# How do you bind the strand face of ribosomal protein bS6 with two helices?

The difficulty with this site is that it is greasy and charged at once. Its middle is a β-sheet surface with tyrosine rings and aliphatic side chains, which reward close, apolar packing. Around them sit acids, lysines and arginines, plus strand backbone that can still hydrogen-bond. A binder has to cover the first without burying the second unpaired.

The target is the small ribosomal subunit protein bS6 from Verrucomicrobiota, possibly one domain of it. The binder is an 81-residue minibinder. Everything below, structures and outcomes alike, is computed; nothing has been measured at the bench.

Target sequence: MKHYESTFILDIQGKEDGVDAAIADIKSTIEALGGKVSGTQRMDRRKFERQAGKLDHGYYLGVSFQLAPTKLGELKAKFQFDERVYRQYHLAKESKPAPTAA

Starting binder sequence: SKEKKFDGEPLKELESFLDRFKELMKKNKKNKKKLREIKKMYDFLEDMIFNMEQADNPEEYKEWFKFIRRIAKVALKEYSQ

Predicted starting complex, target first:
Amino acid sequence: MKHYESTFILDIQGKEDGVDAAIADIKSTIEALGGKVSGTQRMDRRKFERQAGKLDHGYYLGVSFQLAPTKLGELKAKFQFDERVYRQYHLAKESKPAPTAA
Amino acid sequence: SKEKKFDGEPLKELESFLDRFKELMKKNKKNKKKLREIKKMYDFLEDMIFNMEQADNPEEYKEWFKFIRRIAKVALKEYSQ
């Protein structure tokens, strides 16, 4: 198991209830792959000023989770063609040996 | 407006992280796959910093700063290996 800090940019096209559904699907997929979600952080809707992309608003979702490194590819593939997920970034994080129990 | 809307120290810290990403790109010029990953992350951080600069209030600005800083630190550690 490794710790990951991943960021998803969600294109919900103004469907705010779609954010909760996407969060649930991401968490469920991680768990189905044998992982464990330790936290989520949602940044509110934002405007993009860049003209290069078509998306002028998006929801940024941070997900902290544990997953076997061999399963990360399956997680990526699950959302690669999901129209709700504009981009995804996955970073491996060094494990903290003794996080405070919360 | 004209003047900075918020404290400038957070942006200076994030700019220093971007400088470290530029150094990583120089060190990895011959590793095309790794270089692409570093460039993608650099662009991602720039986009988020732009969002941070467009914050409507100090609380939103601070939340973006924390979010971006966390990602930058993790990415720098990962790419420095």
């Amino acid at each position: 198991m490794k710790h990951y800090e991943s960021t998803f940019i969600l294109d919900i096209q103004g469907k705010e209830d779609g954010v909760d559904a996407a969060i649930a699907d991401i968490k469920s997929t991680i768990e189905a792959l044998g992982g464990k979600v330790s936290g989520t952080q949602r940044m509110d809707r934002r405007k993009f000023e860049r003209q290069a992309g078509k998306l002028d608003h998006g929801y940024y979702l941070g997900v902290s989770f544990q997953l076997a490194p061999t399963k990360l590819g399956e997680l990526k593939a699950k959302f690669q063609f999901d129209e709700r997920v504009y981009r995804q970034y996955h970073l491996a994080k060094e494990s903290k040996p003794a996080p405070t129990a919360a | 407006s004209k003047e900075k809307k918020f404290d400038g120290e957070p942006l200076k810290e994030l700019e220093s992280f971007l400088d470290r990403f530029k150094e990583l790109m120089k060190k990895n010029k011959k590793n095309k796959k790794k270089l692409r990953e570093i460039k993608k992350m650099y662009d991602f951080l720039e986009d988020m910093i732009f969002n941070m600069e467009q914050a409507d209030n100090p609380e939103e600005y601070k939340e973006w700063f924390k979010f971006i800083r966390r990602i930058a630190k993790v990415a720098l550690k990962e790419y420095s290996q």

## The sheet face and its two helices

Helices 2 and 3 of the binder lie on the target. From helix 2, F44 packs on target T7, I9, Y60 and Y89, M41 on Y89 and L91, and M48 on Y60, while N51 hydrogen-bonds to Y60. From helix 3, F67 covers T7, Q41, M43, Y60 and G62, with W64 beside it on M43 and Y60. R70 pairs with E5, V74 and A75 meet L91, and E78 reaches the backbone of A92.

Each variant below is compared with the parent sequence, meaning the best design so far.

## Around E5 and Y60

The first variant combines D43→E + K62→D + R70→K. Predicted binding is stronger, so all three substitutions enter the parent sequence. Positions 43 and 62 have no steady target contact before or after. At 70, arginine has a salt bridge with target E5 but sits close to the like-charged K93. Lysine keeps the salt bridge and adds a hydrogen bond to S64. Holding the positive charge opposite E5 probably matters, though the gain belongs to the set.

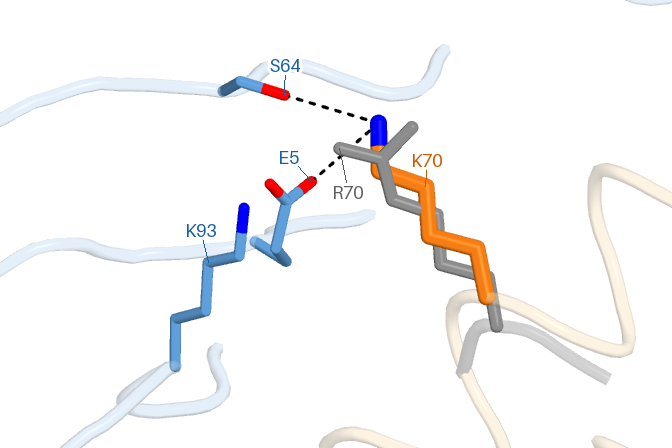
Binder R70→K, with the old side chain in gray, the new one in orange and target residues E5, S64 and K93 in blue. Each close-up shows one of several predicted models, with close polar atoms joined by dashes; the discussion ignores those that don't recur across predictions.

Next comes M41→P + N51→R + F67→P. This is predicted to be severely damaging, and the parent sequence stands. In the parent, M41 packs on Y89 and L91, N51 touches R46 and hydrogen-bonds to Y60, and F67 fills the middle of the site. The variant has no reliable predicted placement, so its contacts can't be read. The likeliest reason is proline, which disrupts helices and here enters both of them.

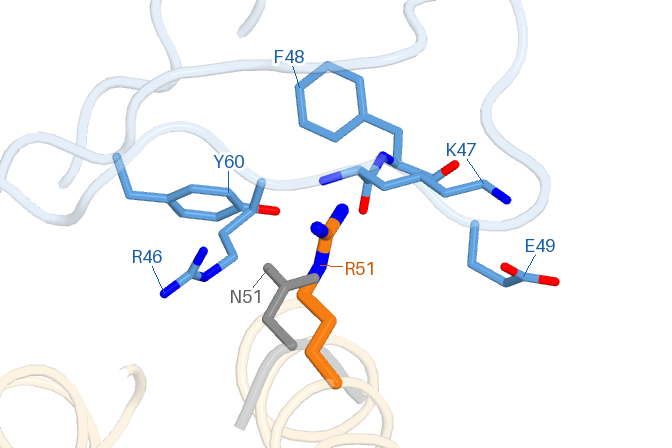
Binder N51→R laid onto the earlier design's pose, near target residues R46, K47, F48, E49 and Y60.

I71→T is tested alone, on helix 3. The variant is inferior by the score and is not carried forward. I71 makes only light contact with target T7 and L91, and T71 does the same. What disappears is elsewhere: the N51 hydrogen bond to Y60 and the packing of F67 on Y60. Threonine is more polar and less greasy than isoleucine, which may cost something beside L91, but the contacts don't show how that would reach Y60.

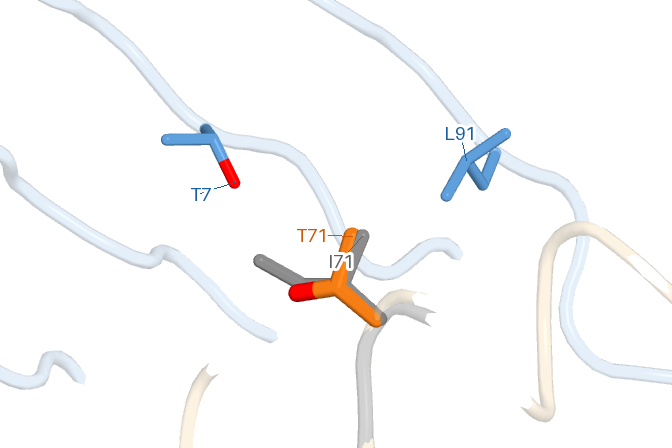
Binder I71→T beside target residues T7 and L91.

Another variant carries K40→E + F67→L + Y79→W. Predicted binding is far weaker, and the parent sequence is kept. K40 only grazes target Y89 and Y79 only grazes L91, whereas F67 has broad contact from T7 across to Y60. Leucine is apolar but lacks the flat aromatic ring, a plausible loss at such a central spot. With no trustworthy pose for the variant, the three effects can't be separated.

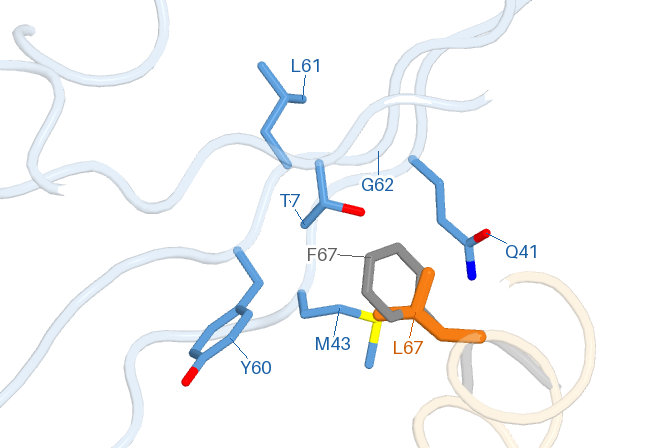
Binder F67→L laid onto the earlier design's pose, among target residues T7, Q41, M43, Y60, L61 and G62.

Now take M48→I + E63→P + K70→G + I71→V. The combination is predicted to be highly damaging and is dropped. The parent's M48 packs on Y60, E63 lies lightly against Q41 and M43, and K70 holds E5 and S64. Glycine has no side chain with which to keep that salt bridge, and proline is a poor fit within a helix. Helix 3 may therefore suffer twice, but the model offers no dependable complex to confirm it.

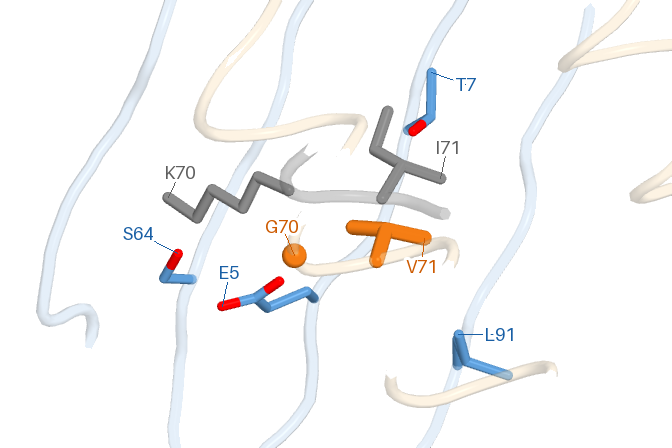
Binder I71→V and K70→G near target residues E5, T7, S64 and L91.

The variant F44→P + N51→D + W64→Y follows. It scores far below the parent sequence, which is unchanged. All three positions border target Y60: F44 also packs on T7, I9 and Y89, while N51 and W64 both touch R46. Proline in helix 2 is again the simplest suspect. An acid near R46 is not unreasonable on charge alone, and a tyrosine at 64 is still aromatic, but neither can be judged here because the predicted pose is unsettled.

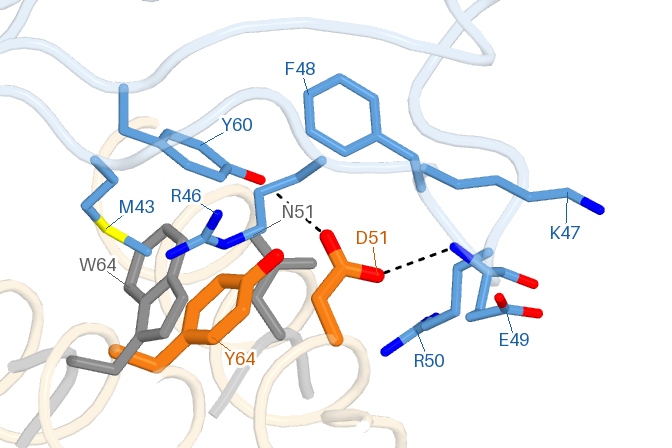
Binder W64→Y and N51→D around target residues M43, R46, K47, F48, E49, R50 and Y60.

## Along L91 and A92

Farther along helix 3, one variant makes E78→T + E63→Q + Y79→R, with D47→Q on helix 2. Predicted binding is weaker, and the parent sequence stays. Q47, Q63 and R79 touch the target as lightly as the residues they replace. The clear change is at 78, where glutamate packs on L91 and A92 and hydrogen-bonds to the backbone of A92. Threonine, being shorter, only brushes A92. That is the best explanation on view, though not an isolated one.

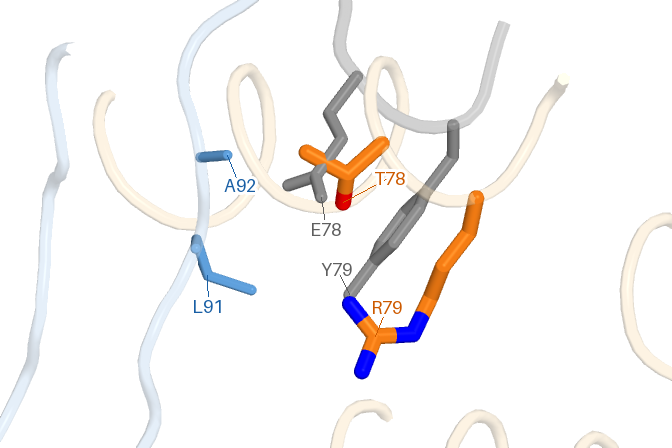
Binder E78→T and Y79→R near target residues L91 and A92.

V74→I is a single substitution on the same helix. The variant is superior by the score and becomes the new parent sequence. Both side chains pack on target E5, L91 and K93, and F67 even loses its contact with Y60, so the contacts alone don't account for the gain. A reasonable inference is that isoleucine's extra carbon buries a little more apolar surface near L91. As nothing else changes, the credit does belong to position 74.

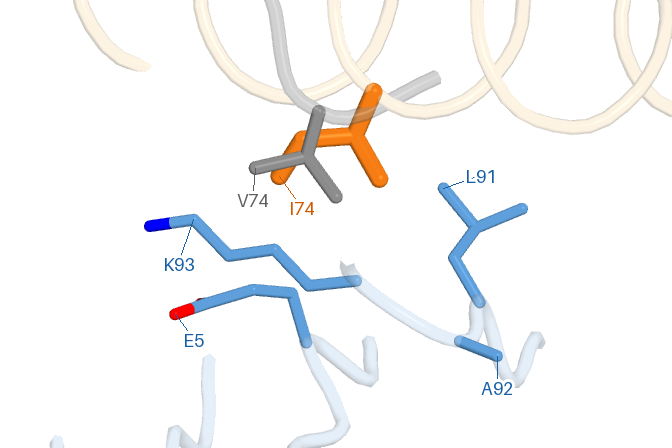
Binder V74→I against target residues E5, L91, A92 and K93.

F44→V + F67→M + E78→F changes both helices. Predicted binding is much weaker, and the substitutions are discarded. This time there is a pose to read. V44 keeps Y60 and Y89 but loses T7 and I9. M67 keeps Q41 and M43 and gains Y60, but gives up T7 and G62. F78 still packs on L91 and A92 without the backbone hydrogen bond. New salt bridges from binder E43 to R87 and D47 to R45 don't compensate. Losing two aromatic rings from the middle probably leaves it less well covered.

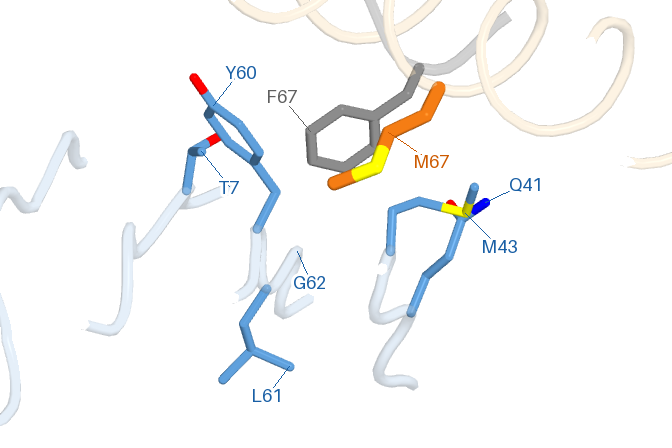
Binder F67→M among target residues T7, Q41, M43, Y60, L61 and G62.

M41→I is another single substitution, on helix 2. It is predicted to be damaging, to a moderate degree, and methionine remains. M41 packs on target Y89 and L91; I41 merely grazes L91 and leaves Y89 alone. Isoleucine is just as apolar but shorter, so reach is the probable problem in this sequence.

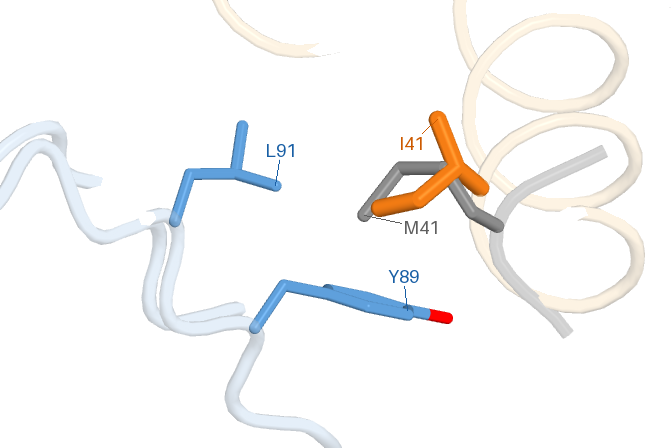
Binder M41→I beside target residues Y89 and L91.

## From the R45 loop to E94

The next variant joins A55→L + D56→S, in a binder loop, to I74→M + Y79→F on helix 3. Its predicted binding is far weaker, and the parent sequence is retained. A55 lies lightly near target R45, D56 has no steady contact, and Y79 only grazes L91. I74 is the one well-packed residue, on E5, L91 and K93. Methionine there is still apolar, so the contacts don't explain so large a drop, and the variant's own pose is too uncertain to help.

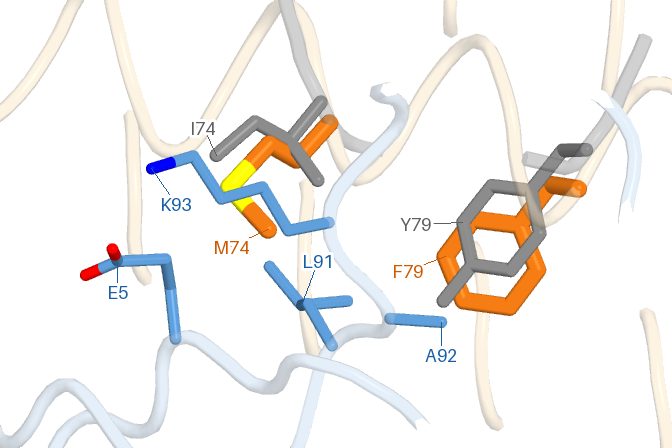
Binder I74→M and Y79→F near target residues E5, L91, A92 and K93.

A55→N + F67→D + E78→D comes after it. This is predicted to be severely damaging, and nothing is carried forward. F67 packs on T7, Q41, M43 and G62, and aspartate would put a small negative charge where a large ring had been. That is the likeliest fault. D78 keeps the charge of E78 on a shorter side chain, but without a credible modelled complex its share is unknown.

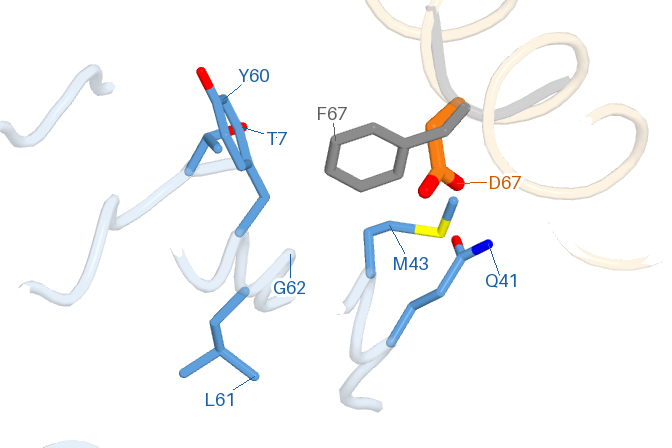
Binder F67→D laid onto the earlier design's pose, among target residues T7, Q41, M43, Y60, L61 and G62.

Then K40→F + M41→F + D47→L + K77→E. The variant is inferior by a wide margin, and the parent sequence holds. Greasy contact does increase in places: F40 packs on Y89, and L47 lightly touches I9 as well as Y60. But F41 keeps L91 while losing Y89, F44 loses Y60, and E77 loses the contact K77 had with target E94. Setting one acid near another is unfavorable, which may be part of the cost.

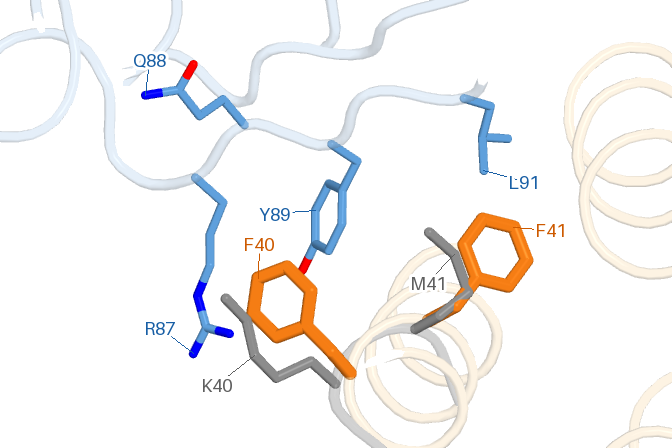
Binder M41→F and K40→F near target residues R87, Q88, Y89 and L91.

## R42, Y60 and Y89

D47→E + E63→K + E78→Q alters polar side chains on both helices. Predicted binding is stronger, and the trio joins the parent sequence. E47 hydrogen-bonds to Y60, which D47 only brushed. K63 still packs on M43 and now hydrogen-bonds to the backbone of R42. Q78 keeps the hydrogen bond to the backbone of A92, though not the packing on L91 and A92. The added polar partners probably help, but no single substitution can claim the result.

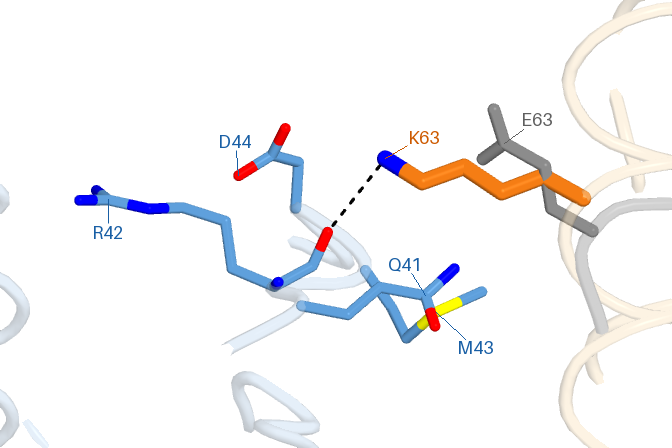
Binder E63→K near target residues Q41, R42, M43 and D44.

F67→M + I71→K + A75→Y returns to the buried side of helix 3. The set is predicted to be very damaging, and the parent sequence is untouched. F67 spans T7, Q41, M43 and G62, I71 lightly meets T7 and L91, and A75 packs on L91. Tyrosine is far bulkier than alanine, so crowding at 75 is one plausible cause. The model finds no convincing arrangement from which to check.

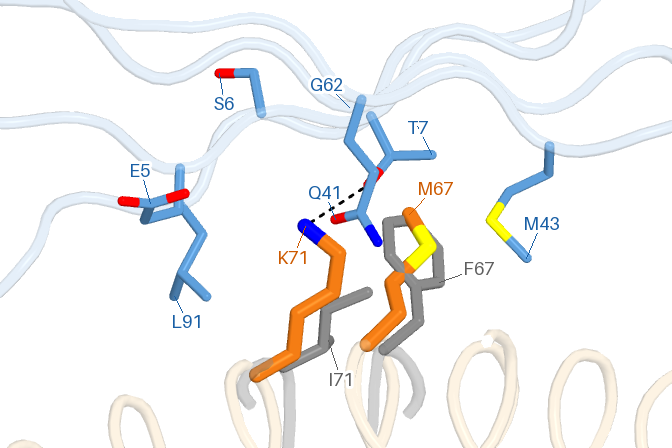
Binder F67→M and I71→K around target residues E5, S6, T7, Q41, M43, G62 and L91.

The following variant reworks helix 2 with M41→I + Y42→H + F44→L + N51→I. It is predicted to be advantageous, and all four substitutions are adopted. I41 now packs on both Y89 and L91, unlike in its solo test. L44 keeps T7, Y60 and Y89 but gives up I9. I51 trades a hydrogen bond to Y60 for packing on Y60 and R46, and H42 touches nothing steadily. More apolar surface against the tyrosines is a fair explanation, but only for the group.

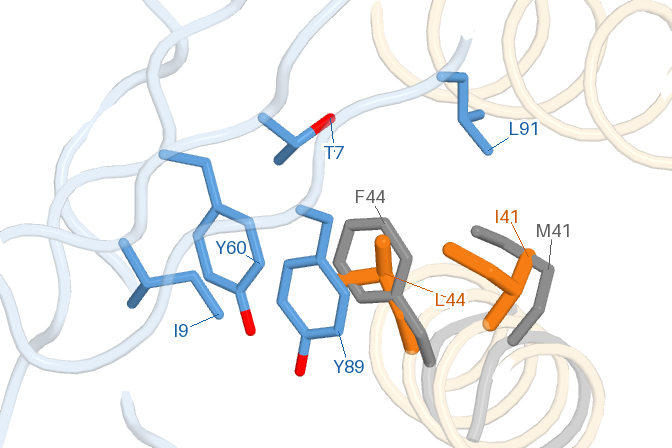
Binder F44→L and M41→I among target residues T7, I9, Y60, Y89 and L91.

L44→D + E47→S + K70→L is tried on that background. Predicted binding is far weaker, and the parent sequence is kept. D44 gains a salt bridge with R87 and a hydrogen bond to Y89, yet loses T7 and Y60. S47 makes only light contacts, and L70 packs on E5 without the salt bridge. I41 also loses L91, I51 loses Y60, and K63 loses the backbone of R42. A charge in the apolar middle probably costs more than its new partners return.

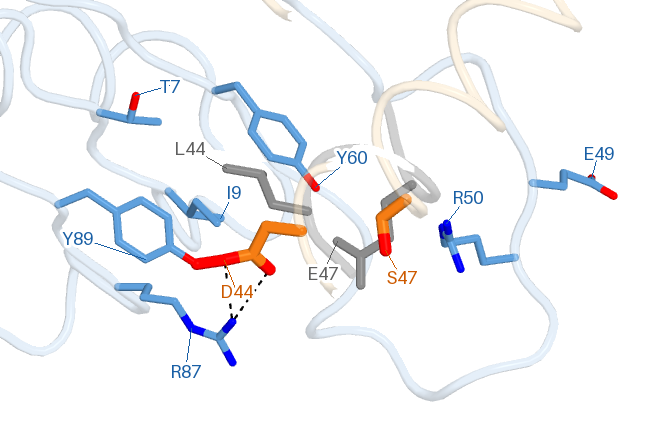
Binder L44→D and E47→S near target residues T7, I9, E49, R50, Y60, R87 and Y89.

The best design overall is therefore the one with the reworked helix 2, and it is predicted to bind far more strongly than the starting sequence.

Final binder sequence: SKEKKFDGEPLKELESFLDRFKELMKKNKKNKKKLREIKKIHELLEEMIFIMEQADNPEEYDKWFKFIRKIAKIALKQYSQ

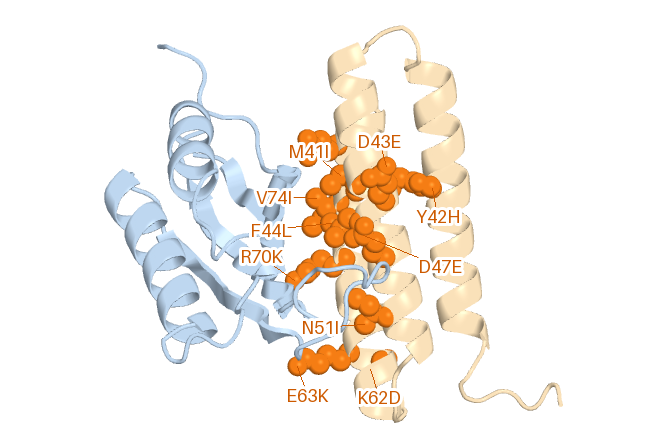
The whole final complex, with the target in pale blue, the binder in pale orange and the side chains that differ from the start as orange spheres.

## What this face asks of a binder

The predictions favor an apolar core with polar residues placed around it. Position 67, over T7, Q41, M43 and G62, favors phenylalanine: leucine, methionine, aspartate and proline all appear in much weaker variants, though never alone. Position 44, facing T7, Y60 and Y89, accepts phenylalanine or leucine, while variants with valine, proline or aspartate do badly. M48 and W64 complete the cover over Y60, and their replacements were tested only in failing groups.

Near L91, isoleucine at 74 has the clearest support, since it improves on valine by itself. Isoleucine at 71 beats threonine, also in isolation. Position 75 is best left as a small alanine. Position 41 depends on its surroundings: isoleucine is worse alone but belongs to a successful group. Isoleucine at 51 rests on that same group.

At the edges, match the partner. Position 70 wants a positive charge for E5, and lysine at 77 suits E94. Lysine at 63 and glutamine at 78 can each hydrogen-bond to strand backbone, at R42 and A92, and 78 seems to need more length than threonine has.

What to avoid is proline or glycine within the helices, an acid in the apolar middle or beside E94, and any trade of central packing for a new salt bridge at the rim. Most of these warnings come from combined substitutions, so treat them as strong hints and test them one at a time.